# A minibinder against a Bradymonadales ferredoxin domain

The starting design was a helical minibinder of 85 residues, set against a (2Fe-2S) ferredoxin domain-containing protein from Bradymonadales. All structures and outcomes described here were computed, and no affinity was measured.

Target sequence: MKPVDTSFCLAHLLVCVNERHGSSLPSCANKDAEAIYQRLRDWIEAHGMLSRIWLTRTGCLGWCHVQGTTVAIYPQNIWYRALTLEDCDRLIAEHLEPLLR

Starting binder sequence: GNYLYRMEEYLDKIFEYLKKGKLKKAVKVLDELMKDLEKEDPKLFKLVVKDLKGPLNAKVVKRAKTDPKAMKMLAGMIERLIFHQ

Computed backbone of the complex, before any changes:
């Protein structure tokens, strides 16, 4: 196995897009999960931060909710469940904009 | 595509030259990588260049010609951008 240098990563956002077919259980793969991912991607790319703020689609992170998706931020270890499109601007302002300084 | 194998080879050479203390050769290989990328995938090339001009990255790019640690960081950032799109 080969180690990876992660020293240039300021934050790694993990966005749950997990989908459960044929189940009544909540899942993160609702119609907004991909849109949430894309809004975060667009902001990061517009600010030239794709190499420094990493963004990954994931399966279930263990906090699925009917009202929105799960987003985790590392190494800060910040977690949100039930995150909606409307929440993205707050997440960006609170956790991403400060990284530009 | 076939050019991604060449990108991996360029990056391997850069890291090997840095391990041997050969910064000028590492810089030359990076220049070759960027020219090949521009030819083979101009959209990805533009994305990489835009990201490297970002407010925190421009300083790393400037230092890379004279600082092996900065060159290693630059190569890692380019690798992330190329293979994780």
């Amino acid at each position: 196995m080969k180690p990876v240098d992660t020293s240039f990563c300021l934050a790694h956002l993990l966005v749950c897009v997990n989908e459960r077919h044929g189940s009544s259980l909540p899942s993160c793969a609702n119609k907004d999960a991909e849109a949430i991912y894309q809004r975060l991607r667009d902001w990061i790319e517009a600010h030239g931060m794709l190499s420094r703020i990493w963004l990954t689609r994931t399966g279930c992170l263990g906090w699925c909710h009917v009202q929105g998706t799960t987003v985790a931020i590392y190494p800060q270890n910040i977690w949100y469940r039930a995150l909606t499109l409307e929440d993205c601007d707050r997440l960006i302002a609170e956790h991403l904009e400060p990284l530009l300084r | 595509g076939n050019y991604l194998y060449r990108m991996e080879e360029y990056l391997d050479k850069i890291f090997e030259y840095l391990k041997k203390g050969k910064l000028k050769k590492a810089v030359k290989v990076l220049d070759e990588l960027m020219k090949d990328l521009e030819k083979e995938d101009p959209k990805l090339f533009k994305l990489v260049v835009k990201d490297l001009k970002g407010p925190l990255n421009a300083k790393v790019v400037k230092r890379a010609k004279t600082d092996p640690k900065a060159m290693k960081m630059l190569a890692g950032m380019i690798e992330r951008l190329i293979f994780h799109q």

The binder gathered around the target loop running from G48 to R52. From binder helix 3, L47 lay against target L50, while D51 hydrogen-bonded to the backbone of target M49, L50 and S51 and to the S51 side chain. In a binder loop, L56 met target M49 and N57 bonded to target S51 and R52. From binder helix 5, M73, M77, R80 and L81 together covered target F8, L50, S51 and W54, and the terminal Q85 bonded to target R41.

Each round mutated the baseline, the best design up to that point, and mutations were carried forward only when the result surpassed it.

## The binder loop and helix 5

Round 1 combined L56→K and K72→R. The leucine had rested on target M49, and the lysine had only grazed target D5. The pair was expected to enhance affinity and became the baseline. K56 lightly touched target L10, R52, L99 and R101, while binder P55 took up contact with target M49. Since R72 made no lasting contact, the rearranged loop was the likelier cause, though neither mutation was tested alone.

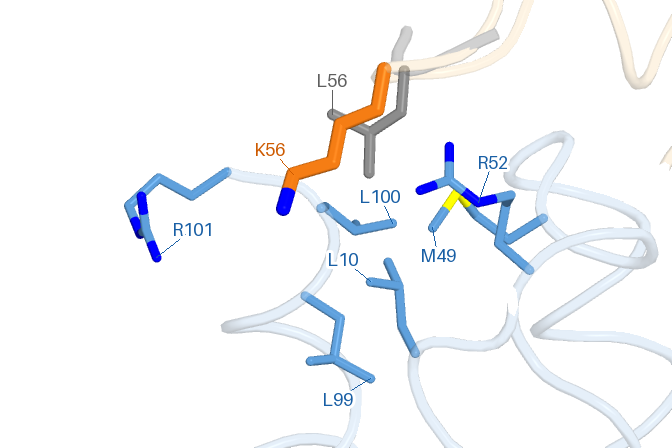
L56→K near target L10, M49, R52 and L99 to R101, with the old side chain gray, the new one orange and the target blue. Here and below, any dashes link polar atoms that lie close in one sampled model; some don't hold up in repeat predictions, and the text doesn't count them.

Round 2 introduced M77→P, R80→Y and L81→V in helix 5, where the methionine had touched target F8, S51 and R52, the arginine F8 and W54, and the leucine L50 and S51. These mutations were also expected to enhance affinity, and all were kept. Y80 spanned target F8, L50, S51 and W54, P77 retained F8, and V81 retained L50 and S51. An aromatic ring plausibly suited this largely nonpolar patch better than a charged group. Binder K56 also settled against target L10, and in the new baseline it bonded to the backbone of target L99 and R101.

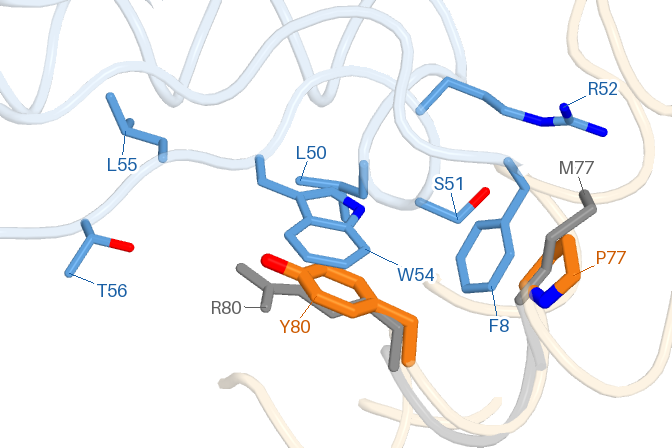
R80→Y and M77→P beside target F8, L50, S51, R52 and W54.

Round 3 made P55→S, G76→I and Y80→D. The proline had lain on target M49, the glycine had brushed target F8, and the tyrosine had covered the patch around F8 and W54. A large reduction in affinity was expected. No reliable binding arrangement emerged, so new contacts could not be assigned, but a short, charged aspartate was probably a poor substitute for the ring.

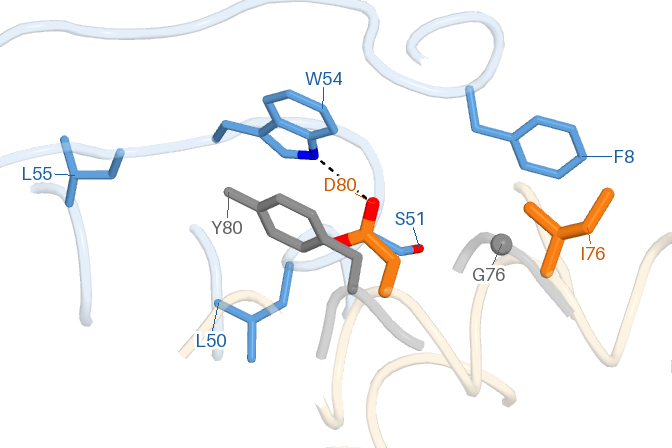
Y80→D and G76→I, shown with target F8, L50, S51 and W54.

## Helix 3 and the surfaces around target L50

In round 4, K50→F and D51→E accompanied Y80→E. The lysine had skimmed target E45, A46 and G48, the aspartate had bonded to target L50 and S51, and the tyrosine had covered its patch. The combination was expected to reduce affinity sharply. F50 lay against target A46 and G48, and E51 kept the hydrogen bonds, but E80 and binder V81 both lacked contact with target L50. Uncovering that leucine may have outweighed the added contacts.

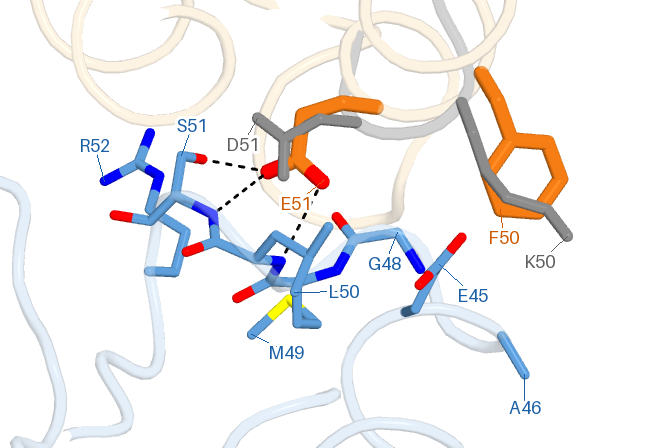
D51→E and K50→F beside target E45, A46 and G48 to R52.

Round 5 paired Y80→E with K50→E, again replacing the ring on the nonpolar patch and the lysine near target E45. Expected affinity fell steeply. E80 reached target F8, S51 and W54 but missed L50, and E50 merely brushed target G48. With binder D51 intact, the result pointed toward the missing tyrosine, although a new negative charge near target E45 could also have contributed.

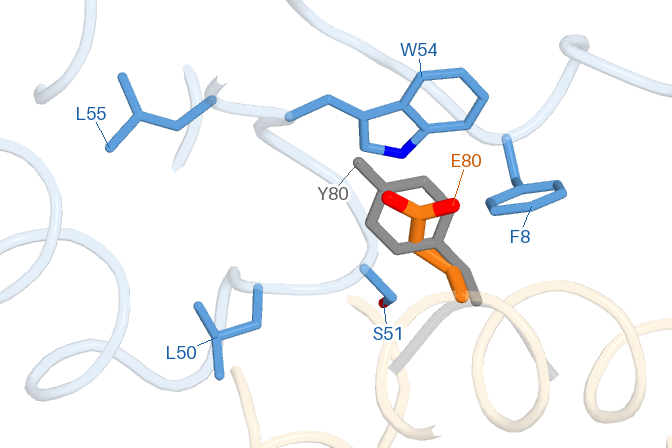
Y80→E among target F8, L50, S51 and W54.

Round 6 tested L47→F, K50→A and P55→L. The leucine had touched target E45 and L50, the lysine had been peripheral, and the proline had met target M49. The trio was expected to reduce affinity greatly. F47 kept its contacts and added target R41, but L55 left M49 and only grazed target L100, and binder K56 lost target L10. The rigid proline may have been holding the loop in place.

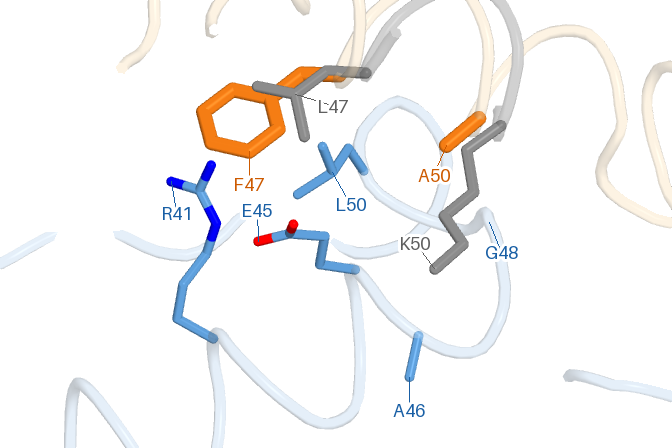
L47→F and K50→A near target R41, E45, A46, G48 and L50.

Round 7 combined L47→F and K50→E, both facing target E45, with K56→F. That lysine had lain along target L10, M49 and R52 and bonded to the backbone of L99 and R101. A much lower affinity was expected. F47 kept the leucine's partners and E50 made little contact, while F56 preserved the packing but lost the hydrogen bonds. Those bonds, the bulkier side chains or charge repulsion from target E45 could each have mattered.

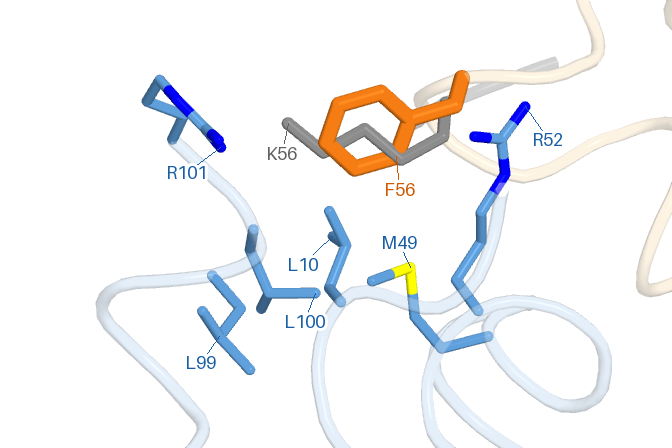
K56→F beside target L10, M49, R52 and L99 to R101.

Round 8 brought D51→L, V81→G and Q85→R. The aspartate and valine had both engaged target L50 and S51, and the glutamine had bonded to target R41. This set was expected to reduce affinity severely, and the complex could not be modelled with confidence. Chemistry suggested several causes: leucine's side chain cannot hydrogen-bond, glycine offers little packing, and arginine could repel target R41.

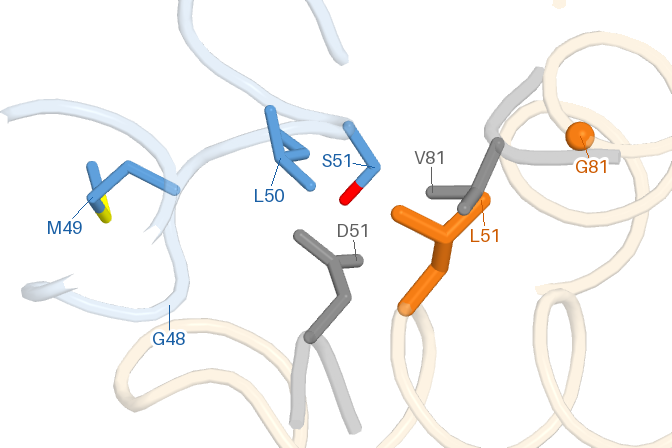
D51→L and V81→G, shown with target G48, M49, L50 and S51.

Round 9 made D51→V and N57→E, replacing hydrogen-bond partners of target L50 and S51 and of target R52, respectively. The expected reduction in affinity was large. E57 formed a salt bridge with R52, but V51 only skimmed the target loop. The new charge pair apparently could not make up for the aspartate's hydrogen bonds.

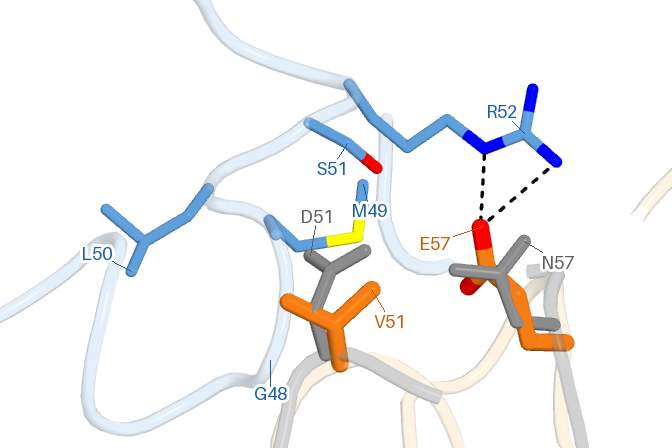
D51→V and N57→E along target G48 to R52.

Round 10 applied L47→K and Y80→H to two residues that had both touched target L50. Together they were expected to reduce affinity substantially. H80 kept target F8, S51 and W54 and gained a hydrogen bond to W54, yet neither new residue reached L50. K47 also brought a positive charge close to target R41, so repulsion may have compounded the lost packing.

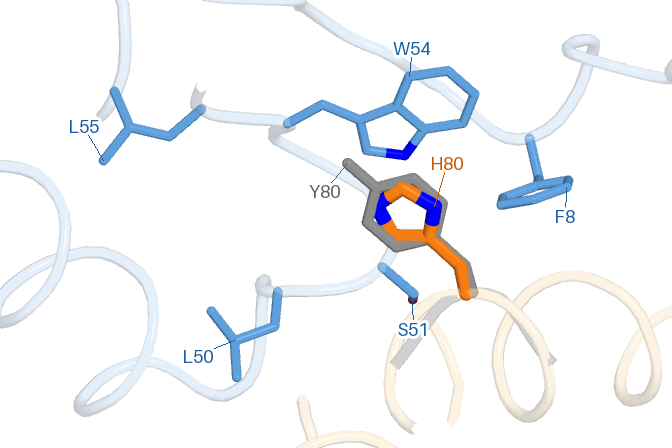
Y80→H among target F8, L50, S51 and W54.

## The binder loop and its flanking helices

Round 11 joined K56→I with G76→F. The lysine had reached from target L10 to the target's C-terminus, whereas the glycine had scarcely met target F8. Affinity was expected to stay about the same, and the baseline stood. I56 retained target M49 and R52 without the backbone bonds, and F76 lay against target D5 and F8. Either the new ring offset a loss, or those bonds mattered less than they appeared to.

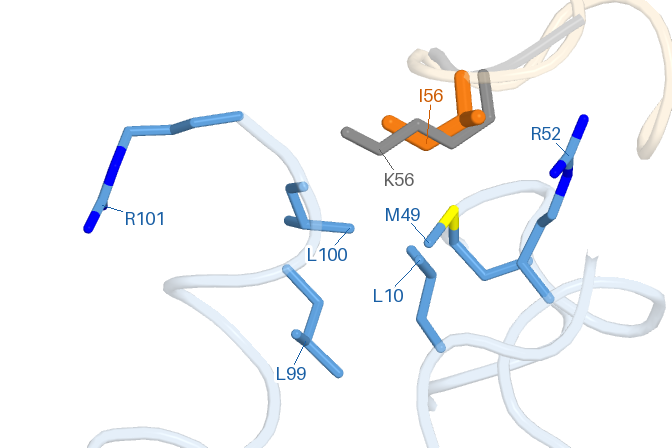
K56→I beside target L10, M49, R52 and L99 to R101.

Round 12 made L47→V and D51→T, where the leucine had touched target E45 and L50 and the aspartate had bonded to L50 and S51. The pair was expected to reduce affinity markedly. V47 no longer reached L50, and T51 made only glancing contact. Although polar, threonine was probably too short, and lacked the carboxylate, to reproduce the aspartate's bonds.

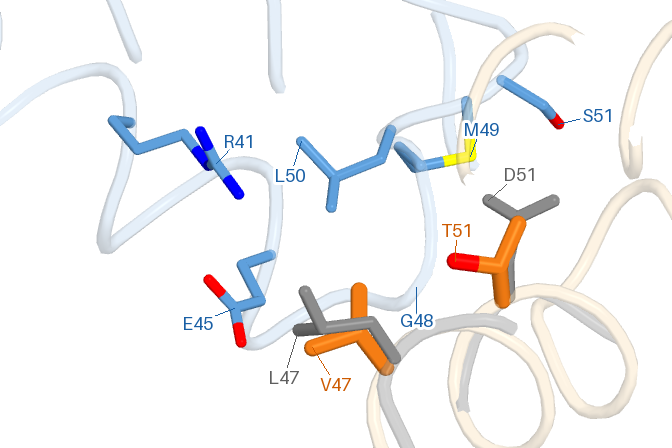
D51→T and L47→V near target R41, E45 and G48 to S51.

In round 13, K56→A removed the long side chain lying across target L10, M49 and R52, and N57→H replaced a hydrogen-bond partner of R52. Expected affinity dropped far below the baseline. A56 touched only R52, while H57 leaned on R52 and bonded to target S51 instead. Unlike isoleucine, alanine gave up M49, which may explain part of the difference.

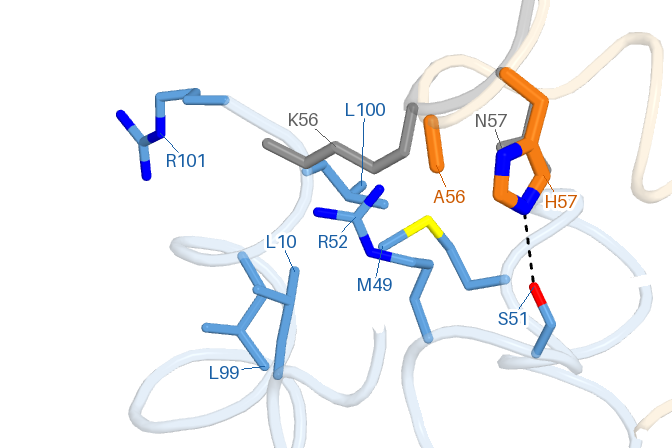
K56→A and N57→H with target L10, M49, S51, R52 and L99 to R101.

Round 14 combined G54→S, at a loop glycine just touching target H47 and G48, with Y80→M on the nonpolar patch. A large loss of affinity was expected. S54 bonded to the backbone of target G48, but binder P55 lost target M49, suggesting a shifted loop. M80 missed target L50, as glutamate and histidine had, so hydrophobicity alone seemed insufficient to replace tyrosine.

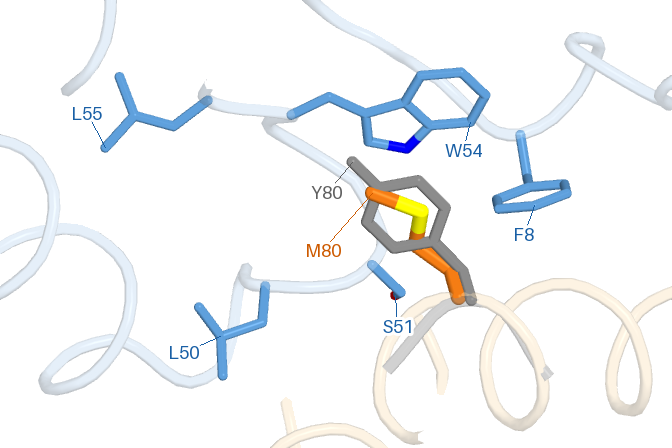
Y80→M among target F8, L50, S51 and W54.

Round 15 tried P55→L and V81→I, at residues resting on target M49 and on target L50 and S51, respectively. These mutations were expected to reduce affinity strongly. I81 kept the valine's contacts, whereas L55 again left M49, and binder K56 lost its bond to target L99. This implicated the proline's removal, without excluding a cost from the larger isoleucine.

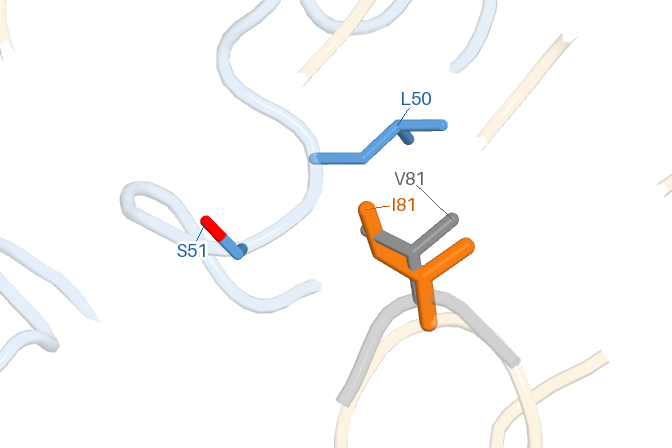
V81→I beside target L50 and S51.

Round 16 introduced F15→K in helix 1 and V60→L in helix 4, where neither original residue had made sustained contact with the target. The pair was expected to enhance affinity and entered the baseline. K15 stayed clear of the target, and L60 only brushed target R52. These contacts did not explain the gain, which may have arisen within the binder's own fold.

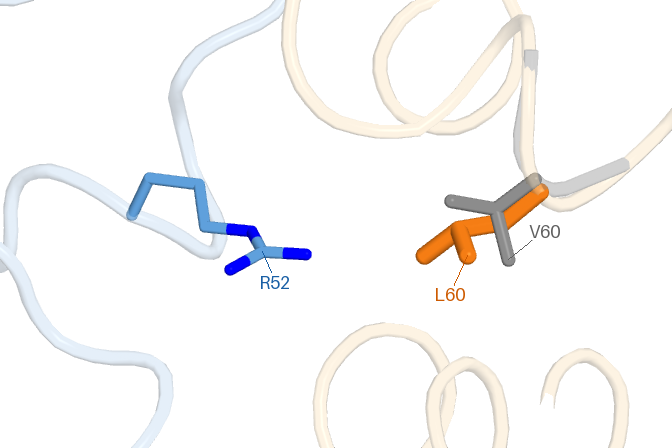
V60→L near target R52.

Round 17 made K56→F, N57→L and V81→M. The lysine had spanned target L10, M49, R52, L99 and R101, the asparagine had bonded to R52, and the valine had met target L50 and S51. The combination was expected to reduce affinity greatly. F56 kept only R52, L57 lost the hydrogen bond, and both M81 and binder Y80 lacked contact with target L50. Both the loop and helix 5 thus seemed less well seated.

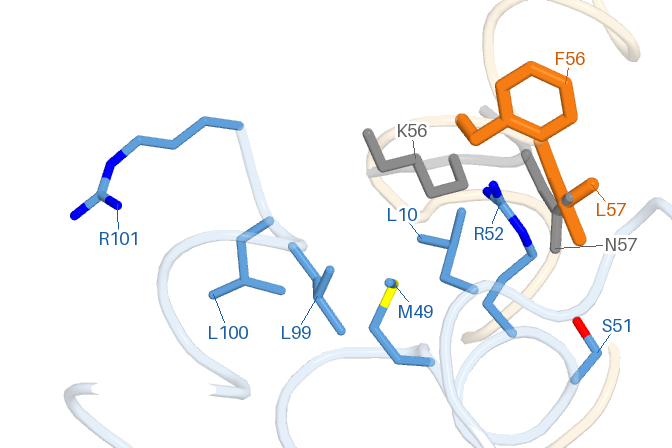
K56→F and N57→L with target L10, M49, S51, R52 and L99 to R101.

Round 18 paired P55→E with G76→Q. The proline now lay against target M49 and L100, and the glycine still grazed target F8. Expected affinity was far lower. Q76 bonded to target D5 and met F8, but E55 lost M49, and binder L47 and V81 both slipped off target L50. A flexible, charged residue probably fitted the proline's nonpolar site poorly.

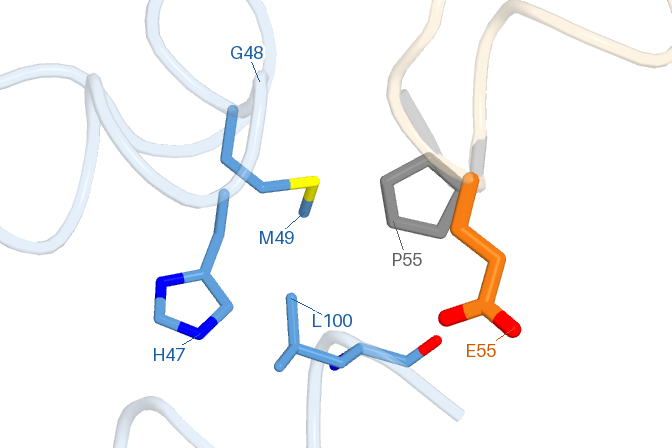
P55→E near target H47, G48, M49 and L100.

Round 19 combined L47→E, K50→R and N57→A. The leucine had touched target E45 and L50, the lysine had skimmed E45, and the asparagine had bonded to target R52. The set was expected to reduce affinity, though less drastically than the other losses. E47 formed a salt bridge with target R41 while keeping L50, R50 formed one with E45, and A57 scarcely reached R52. The charge pairs may have only partly repaid the lost hydrogen bond.

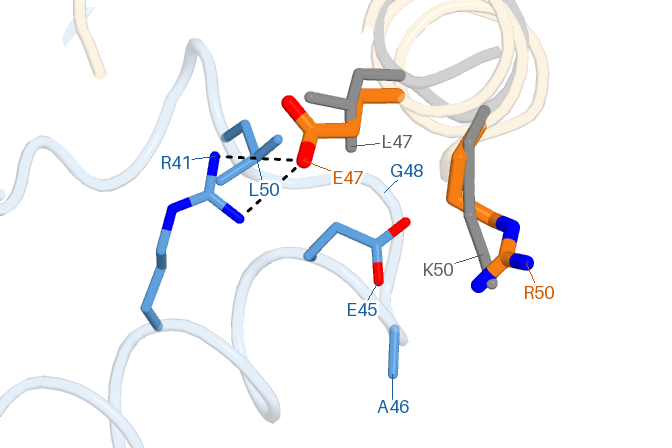
L47→E and K50→R near target R41, E45, A46, G48 and L50.

## The resulting interface

The best design came from round 16 and carried F15→K, L56→K, V60→L, K72→R, M77→P, R80→Y and L81→V. Its interface was predicted with confidence, and its expected affinity was far above that of the starting design.

Final binder sequence: GNYLYRMEEYLDKIKEYLKKGKLKKAVKVLDELMKDLEKEDPKLFKLVVKDLKGPKNAKLVKRAKTDPKAMRMLAGPIEYVIFHQ

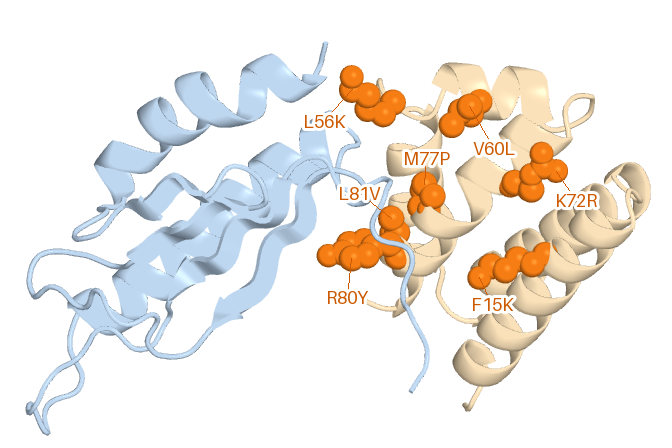
The whole final complex, with the target pale blue, the binder pale orange and the side chains that differ from the start as orange spheres.

Because mutations were always made in groups, preferences at single positions remained inferences. The predictions favored a carboxylate at binder position 51, best supported as aspartate, to bond with target L50 and S51. They favored tyrosine at binder position 80, bridging target F8, W54 and L50, with binder L47 and V81 completing the nonpolar cover of L50 and binder P77 resting on F8.

In the binder loop, they favored proline at 55 against target M49 and L100, a side chain at 56 large enough to reach M49, preferably lysine, and asparagine at 57 bonding to target R52. Binder Q85 supplied a neutral partner for target R41.

The changes to avoid were nonpolar or short branched residues at binder position 51, replacement of binder P55 or Y80, and positive charge near target R41. Added salt bridges and peripheral hydrogen bonds did not rescue predicted affinity when these central contacts were given up.